The target is a thiamine phosphate synthase/TenI domain-containing protein from the Chlorobium/Pelodictyon group.

Target sequence: MKASTTSSAPLPRIAVISSGTTPGQEGNRTESLLRGLAEAPPCMILIREKHLQGGKLFSLARDARELPLPAGSRLLVSERIDIALAGGLDGVHLPEEACSLHLLRQAAPSLIFGRSVHSLRDAVAAAEAGADYLFFSPVYSTPSKLAFGPPQGTEKLREACRAVSIPVYALGGISVERAKECMECGAWGIAAISLFSDSTDLPSTIETLYRTIA

Starting minibinder sequence: KMTLEDLFKIFNPEDFKKYASEIFKTLSFGSSELTPETEEKLKELALKLYNGSEEGADRFVKFVKAVLSQ

Co-folded model of the target and the binder:
């Protein structure tokens, strides 16, 4: 609820997922993204760099932790709980095949654990397993997901948001125009990759998006 | 109960194969506790994984110990 005077601040409603898709510039592009985020309202930041090896990913995570990100920001890494721990990050977005979240929670009680889900059933199961937040995807069509069938759509997003009490972020085909619809479905917020990585004025994009979903 | 093998499946199968076969052959799989010798070898591995970061390695070792003690 609104009583946050004695507890941790709630998760930011905007989740920025790094891309690192430009060959030869993967670290630099993500570093530029992170520097832009230091000038923007607080976001949940997910470092997702499938092409980086462990040591390079660790260095990126450590460097990101040292940036003067605004208060309320959360810094997470995709899949690599070891990097989240070693780098002192706030959390990890777990892979599909992660071991028991209950055991991970007991061993690392301070980490934020996120999961991606693609159905109502999976959303309920992940919430019951103790996830702190979910990405529900894909809500809208995207070129990269056409081979996997139609998007989930806003009806399924609404069902998932009503069925769980943890934050659900809408992901997949999100734009500023579509973000308001996702909030009306009961989403906690939105998550995106290219919306942010392709922005020419990242702080302004995030400020506009926050005003839109408010 | 989670074993060291289960724990390394979480991190990355390539990292598991690359480091575990050489460094963890003396570790007791299925054990709920690390010996001082095994803990030292785990720290040596962690230093390699995290670019020599003592703080990062210590956080990793603490986590492994917590998982095994469950």
């Amino acid at each position: 609820m609104k009583a946050s005077t004695t507890s941790s601040a709630p998760l930011p409603r905007i989740a920025v997922i790094s891309s690192g898709t430009t060959p030869g510039q993967e670290g630099n592009r993500t570093e530029s993204l992170l520097r832009g985020l230091a000038e923007a309202p607080p976001c949940m930041i997910l470092i997702r760099e499938k092409h980086l090896q462990g040591g390079k990913l660790f260095s990126l995570a450590r460097d990101a932790r040292e940036l003067p990100l605004p208060a309320g920001s959360r810094l997470l890494v995709s899949e690599r709980i070891d990097i989240a721990l070693a780098g002192g990050l706030d959390g990890v977005h777990l892979p599909e095949e992660a071991c028991s979240l209950h055991l991970l929670r007991q061993a690392a009680p301070s980490l934020i654990f996120g999961r991606s889900v693609h159905s109502l059933r999976d959303a309920v199961a992940a919430a019951e397993a103790g996830a702190d937040y979910l990405f529900f995807s894909p809500v809208y069509s995207t070129p990269s997901k056409l081979a996997f069938g139609p998007p989930q759509g806003t009806e399924k997003l609404r069902e998932a948001c009503r069925a769980v009490s943890i934050p659900v972020y809408a992901l997949g085909g999100i734009s500023v125009e579509r973000a308001k619809e996702c909030m009306e479905c009961g989403a906690w917020g939105i998550a995106a990759i290219s919306l942010f990585s392709d922005s020419t004025d990242l702080p302004s994009t995030i400020e506009t998006l926050y005003r839109t979903i408010a | 109960k989670m074993t060291l093998e289960d724990l390394f499946k979480i991190f990355n199968p390539e990292d598991f194969k690359k480091y575990a076969s050489e460094i963890f052959k003396t570790l007791s799989f299925g054990s709920s506790e690390l010996t001082p010798e095994t803990e030292e070898k785990l720290k040596e591995l962690a230093l390699k994984l995290y670019n020599g970061s003592e703080e990062g390695a210590d956080r990793f070792v603490k986590f492994v110990k917590a998982v095994l003690s469950q």

Every structure and binding outcome here is a computed prediction, with no affinity measurements behind it.

The first step makes two edits, D15E and T38I. The binder's Asp15, in its second helix, forms a salt bridge with target Arg80, while its Thr38, in the third helix, has no steady contact. True or false: the pair changes binding very little?

False; predicted binding improves, and this design becomes the reference, the one to edit and beat. Glu15 keeps the salt bridge and adds a hydrogen bond to the backbone of target Gly54. Ile38 makes no steady contact either. Glutamate's extra reach is a plausible explanation, though the two edits are never separated.

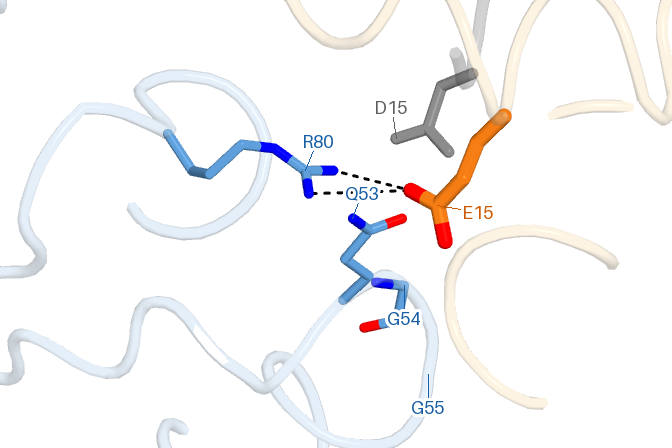
D15E beside target Gly54 and Arg80, with the old side chain in gray, the new one in orange and the target in blue. Dashes in these pictures mark polar contacts in a single prediction; a bond that most other predictions lack is treated as absent in the text.

Tyr50, in a binder loop, rests against target Phe58, Asp82, Ile83 and Ala86, and hydrogen-bonds to Asp82. Is Y50F beneficial, detrimental or neutral?

Detrimental, the prediction says, so tyrosine stays. Phe50 touches the same four residues but loses the hydrogen bond. The missing hydroxyl probably leaves the target's carboxylate short of a partner beside a greasy ring.

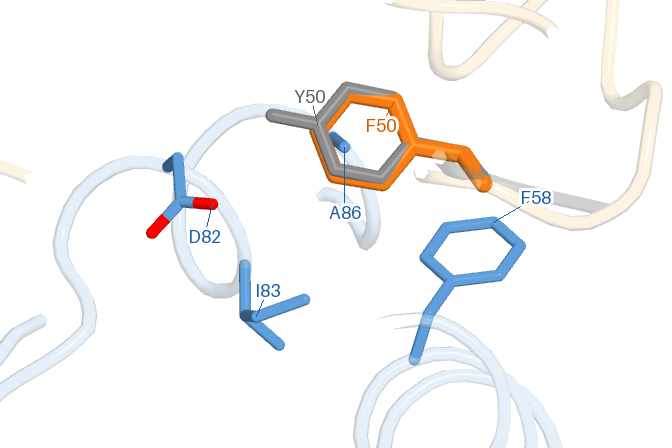
Y50F among target Phe58, Asp82, Ile83 and Ala86.

Next come E15Q and F63L. The binder's Glu15 holds target Arg80 and Gly54, and its Phe63, in the fourth helix, lies against target Leu85, Leu104, Ala107 and Ala108. Can you tell whether these edits damage the interface?

Yes, predicted binding suffers badly, and both are dropped. No reliable bound structure emerges. Glutamine removes the charge facing Arg80 and leucine shrinks a hydrophobic contact, so either could be responsible.

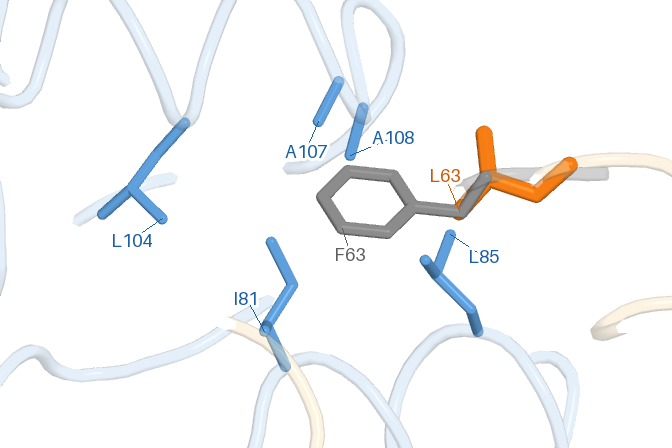
F63L near target Leu85, Leu104, Ala107 and Ala108.

F63H changes that same binder phenylalanine, with its four hydrophobic neighbours, on its own. Is it favourable or unfavourable for binding?

Favourable in the model, and it joins the reference. His63 still touches target Leu85, gives up the other packing and hydrogen-bonds to the backbone of Ala107. Elsewhere, the binder's Met2 and Leu7 settle against target Ala107, and its Arg59 no longer sits close to the like charge of target Arg62. A ring that can also hydrogen-bond seems to suit this helix end, though the wider adjustment may matter as much.

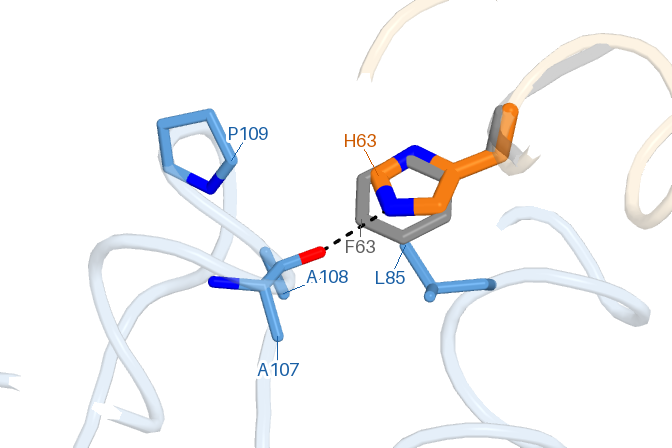
F63H near target Leu85, Ala107 and Ala108, with the old binder overlaid on the new pose.

The binder's loop residue Asn51 touches target Gly55 and hydrogen-bonds to target Ser59. Does N51D hurt binding?

Yes, it is predicted to hurt, and Asn51 stays. Asp51 bonds to the backbone of Gly55 but lets go of Ser59. Asparagine can both donate and accept hydrogen bonds, whereas aspartate only accepts and costs more to pull from water, which may explain the loss.

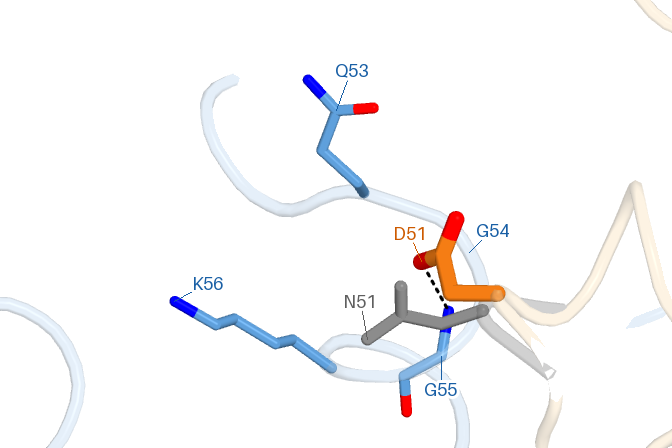
N51D near target Gly54, Gly55 and Lys56, with the old binder overlaid on the new pose.

Now take M2Y with Y50K. Met2, at the binder's N-terminus, touches target Gln106 and Ala107, while its Tyr50 covers target Phe58 and Ala86 and bonds to Asp82. True or false: binding changes very little?

False; predicted binding deteriorates sharply, with no dependable pose, and neither edit is kept. Lysine could in principle pair with Asp82, but it cannot supply a ring's broad packing surface. That is a likely cause, although Tyr2 may contribute.

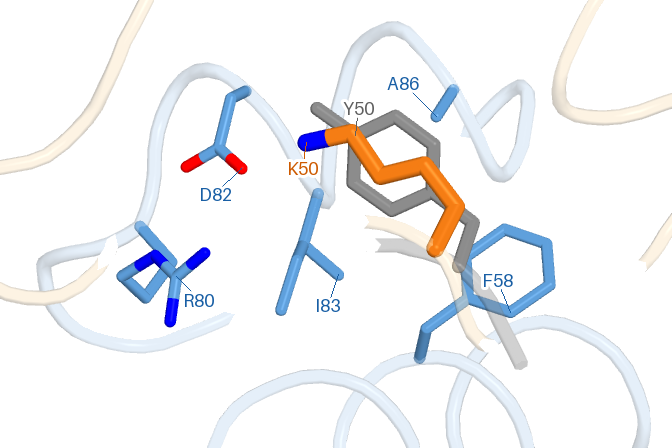
Y50K near target Phe58, Asp82 and Ala86, with the variant overlaid on the earlier pose.

E15L replaces the binder glutamate that pairs with target Arg80. Which label fits: beneficial, detrimental or neutral?

Strongly detrimental, by prediction, so the reference stands. Leu15 finds no steady contact, and the binder's Asn12 also loses touch with Arg80. This single edit is the clearest evidence that the arginine needs an acidic partner.

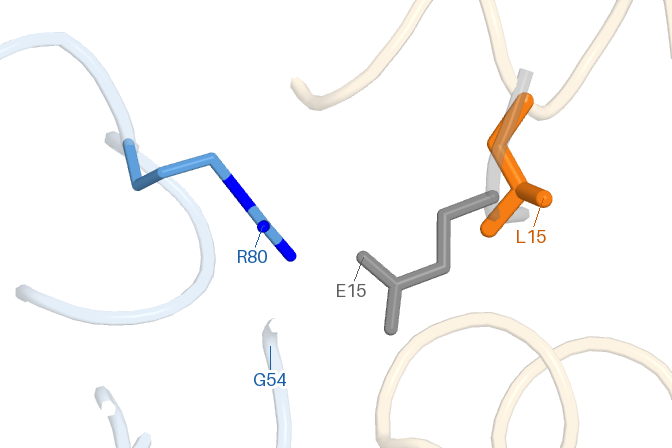
E15L beside target Gly54 and Arg80.

Arg59, in the binder's fourth helix, lies along target Ala86, Gly87 and Gly88 and hydrogen-bonds to the Ala86 backbone. Would you say R59S damages the interface?

No, binding is expected to hold, though without a gain the edit is not adopted. The binder's new serine touches Ala86 and bonds to the backbone of target Leu85 instead. A small hydrogen-bond donor apparently serves this helix end about as well as a long, charged one.

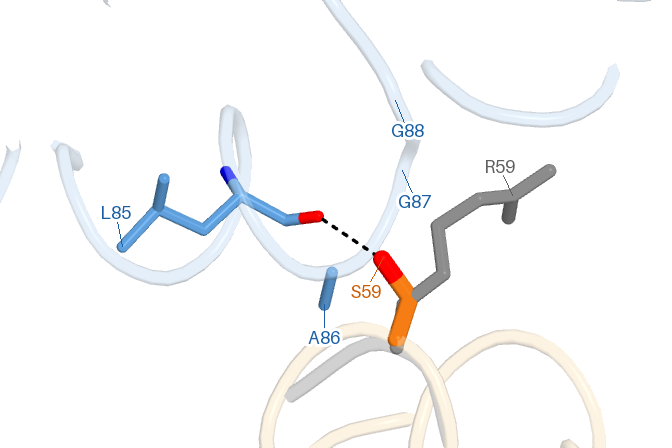
R59S beside target Leu85, Ala86, Gly87 and Gly88.

R59E starts from the same binder arginine and its bond to the target's Ala86 backbone. Is this edit favourable or unfavourable?

Unfavourable in the prediction, so Arg59 remains. Glu59 touches Ala86 but makes no hydrogen bond. Unlike arginine and serine, glutamate has nothing to donate to the carbonyls exposed at a helix end, and its negative charge probably sits poorly among them.

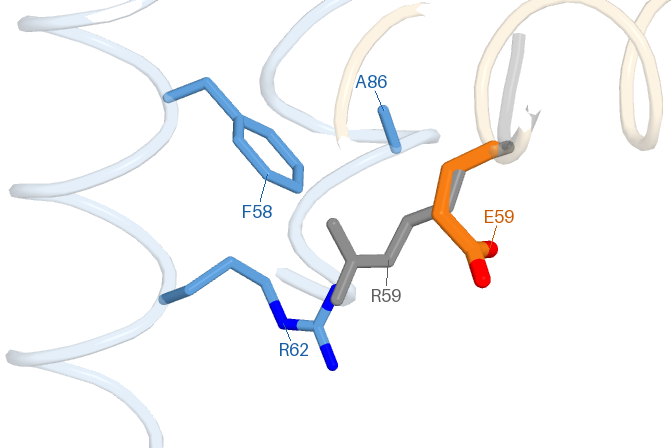
R59E near target Phe58, Arg62 and Ala86, with the old binder overlaid on the new pose.

Phe16, in the binder's second helix, leans on target Asp82. Does F16L hurt binding?

No, predicted binding is essentially unchanged, and the reference keeps Phe16. Leu16 has no steady contact with the target, which suggests that the ring's touch on the aspartate contributes little.

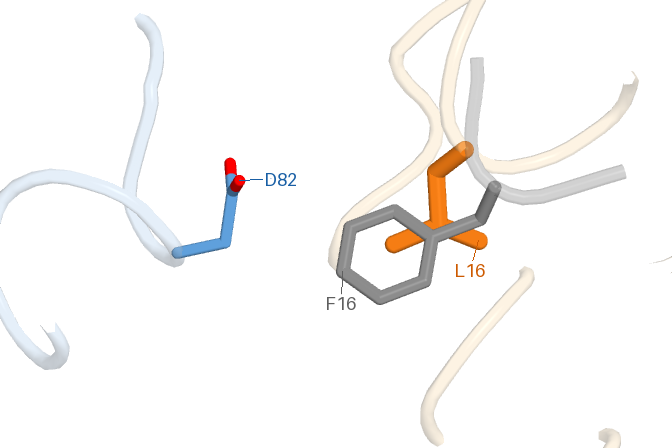
F16L beside target Asp82.

Gly56, in the binder's fourth helix, only grazes target Phe58 and Ala86. True or false: G56M makes very little difference?

False; computed binding deteriorates greatly, and the edit is discarded. Met56 does pack against target Phe58, Ile83 and Ala86, but these are residues that the binder's Tyr50 already covers. Its His63 also loses the bond to target Ala107. The added bulk probably crowds a spot where glycine lets the two proteins sit close, so more contact need not mean a better fit.

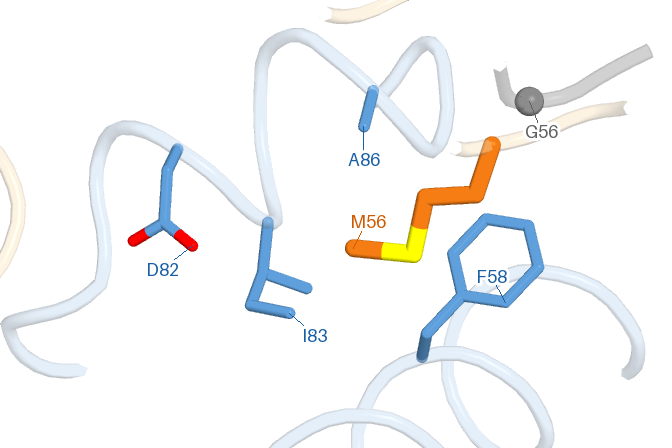
G56M among target Phe58, Ile83 and Ala86.

Leu7, in the binder's first helix, touches target Ala107. Would you call L7P beneficial, detrimental or neutral?

Severely detrimental, according to the model, and Leu7 stays. The variant has no trustworthy pose. Proline lacks the backbone NH that a helix relies on, so it likely distorts the helix as well as removing leucine's packing.

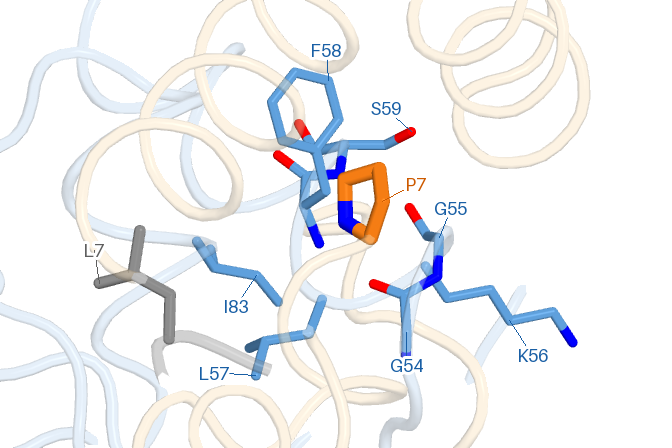
L7P with target Gly54 through Ser59 and Ile83, the variant overlaid on the earlier pose.

Pro13 sits in the loop between the binder's first two helices and makes no steady target contact. Can you say whether P13S damages the interface?

No, it likely benefits binding, and the design becomes the new reference. Ser13 takes over from the binder's Asn12 in touching target Arg80. The binder's Ile10, Tyr50 and Arg59 also pick up target Leu104, Ile83 and Leu85, respectively. Releasing proline's backbone constraint may let the whole face seat more closely.

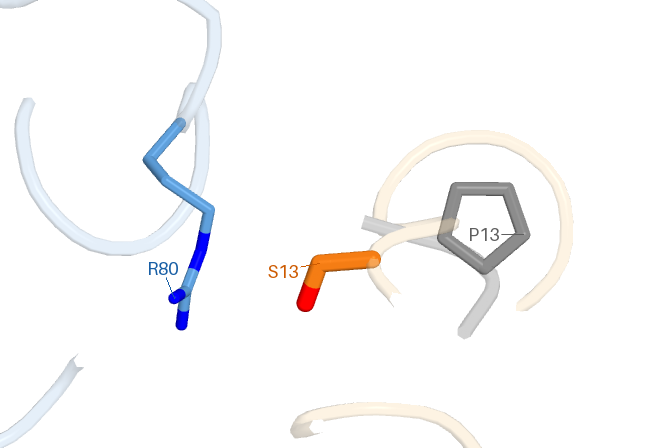
P13S beside target Arg80, with the old binder overlaid on the new pose.

The next step combines E15Q and Y50I. The binder's Glu15 engages target Arg80 and Gly54, and its Tyr50 bonds to target Asp82 amid Phe58, Ile83 and Ala86. Is the pair favourable or unfavourable?

Very unfavourable, the prediction indicates, and neither is carried forward. The model cannot place the binder with confidence. Losing the charge, the ring and the hydroxyl together fits the earlier single edits at these positions, but the blame cannot be divided.

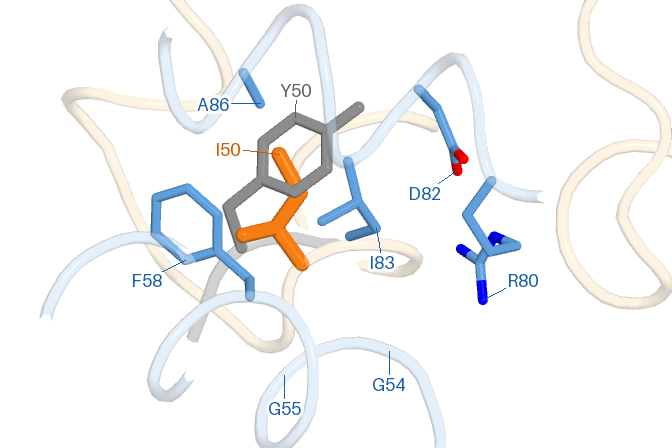
Y50I near target Phe58, Asp82, Ile83 and Ala86.

S13N and N51L alter two binder loops, where Ser13 touches target Arg80, and Asn51 touches target Gly55 and bonds to target Ser59. Do they hurt binding?

Yes, predicted binding weakens, and the reference is unchanged. Asn13 still reaches Arg80 and Leu51 still meets Gly55, but the hydrogen bond is gone. Since N51D lost the same bond and also fared worse, position 51 is the likelier cause, though Asn13 cannot be cleared.

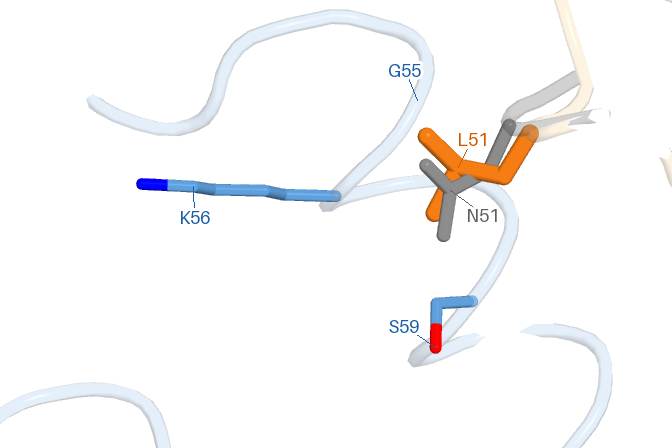
N51L near target Gly55, Lys56 and Ser59.

Val67, in the binder's fourth helix, just brushes target Gln106 and Ala107. True or false: V67A changes binding very little?

True, as modelled, and the reference keeps valine. Ala67 rests on Ala107, so this edge position seems to accept either small side chain. The binder's His63 loses its bond to target Ala107 here, as it did with R59S, without a clear cost. That bond alone may therefore not explain histidine's advantage.

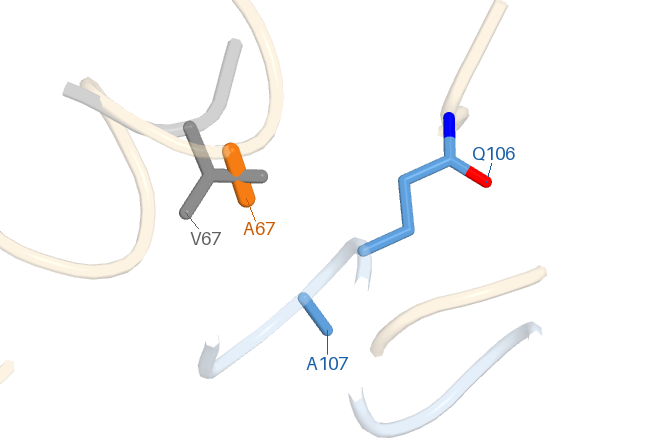
V67A beside target Gln106 and Ala107.

The best design overall carries P13S, D15E, T38I and F63H. It has a confidently modelled interface and is predicted to bind far better than the starting design.

Final sequence: KMTLEDLFKIFNSEEFKKYASEIFKTLSFGSSELTPEIEEKLKELALKLYNGSEEGADRFVKHVKAVLSQ

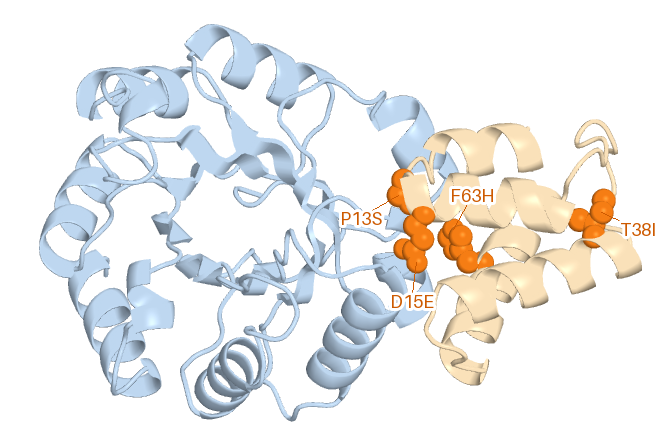
The final complex, with the target in pale blue, the binder in pale orange and the side chains that differ from the start as orange spheres.

For this target, the predictions favour a few well-placed polar groups around a close hydrophobic fit. Binder position 15 wants an acid for target Arg80, with glutamate also able to reach the Gly54 backbone. Position 50 wants tyrosine, its ring against target Phe58, Ile83 and Ala86 and its hydroxyl on Asp82. Asparagine at 51 supplies the bond to target Ser59.

At the ends of the target's helices, the predictions favour a hydrogen-bond donor at binder position 59, near Leu85 and Ala86, and histidine over phenylalanine at 63, near Ala107. Serine does better than proline at 13, beside Arg80. The binder's Leu7, Ile10 and Phe11 provide hydrophobic packing across target Ile81, Leu85, Leu103, Leu104 and Ala107, although Ile10 and Phe11 were never edited. Positions 16 and 67 tolerate the smaller side chains tried.

The changes to avoid, on these predictions, are losing the charge at binder position 15 or the hydroxyl at 50, placing an acid at 51 or 59, adding bulk at Gly56 and putting proline into the first helix.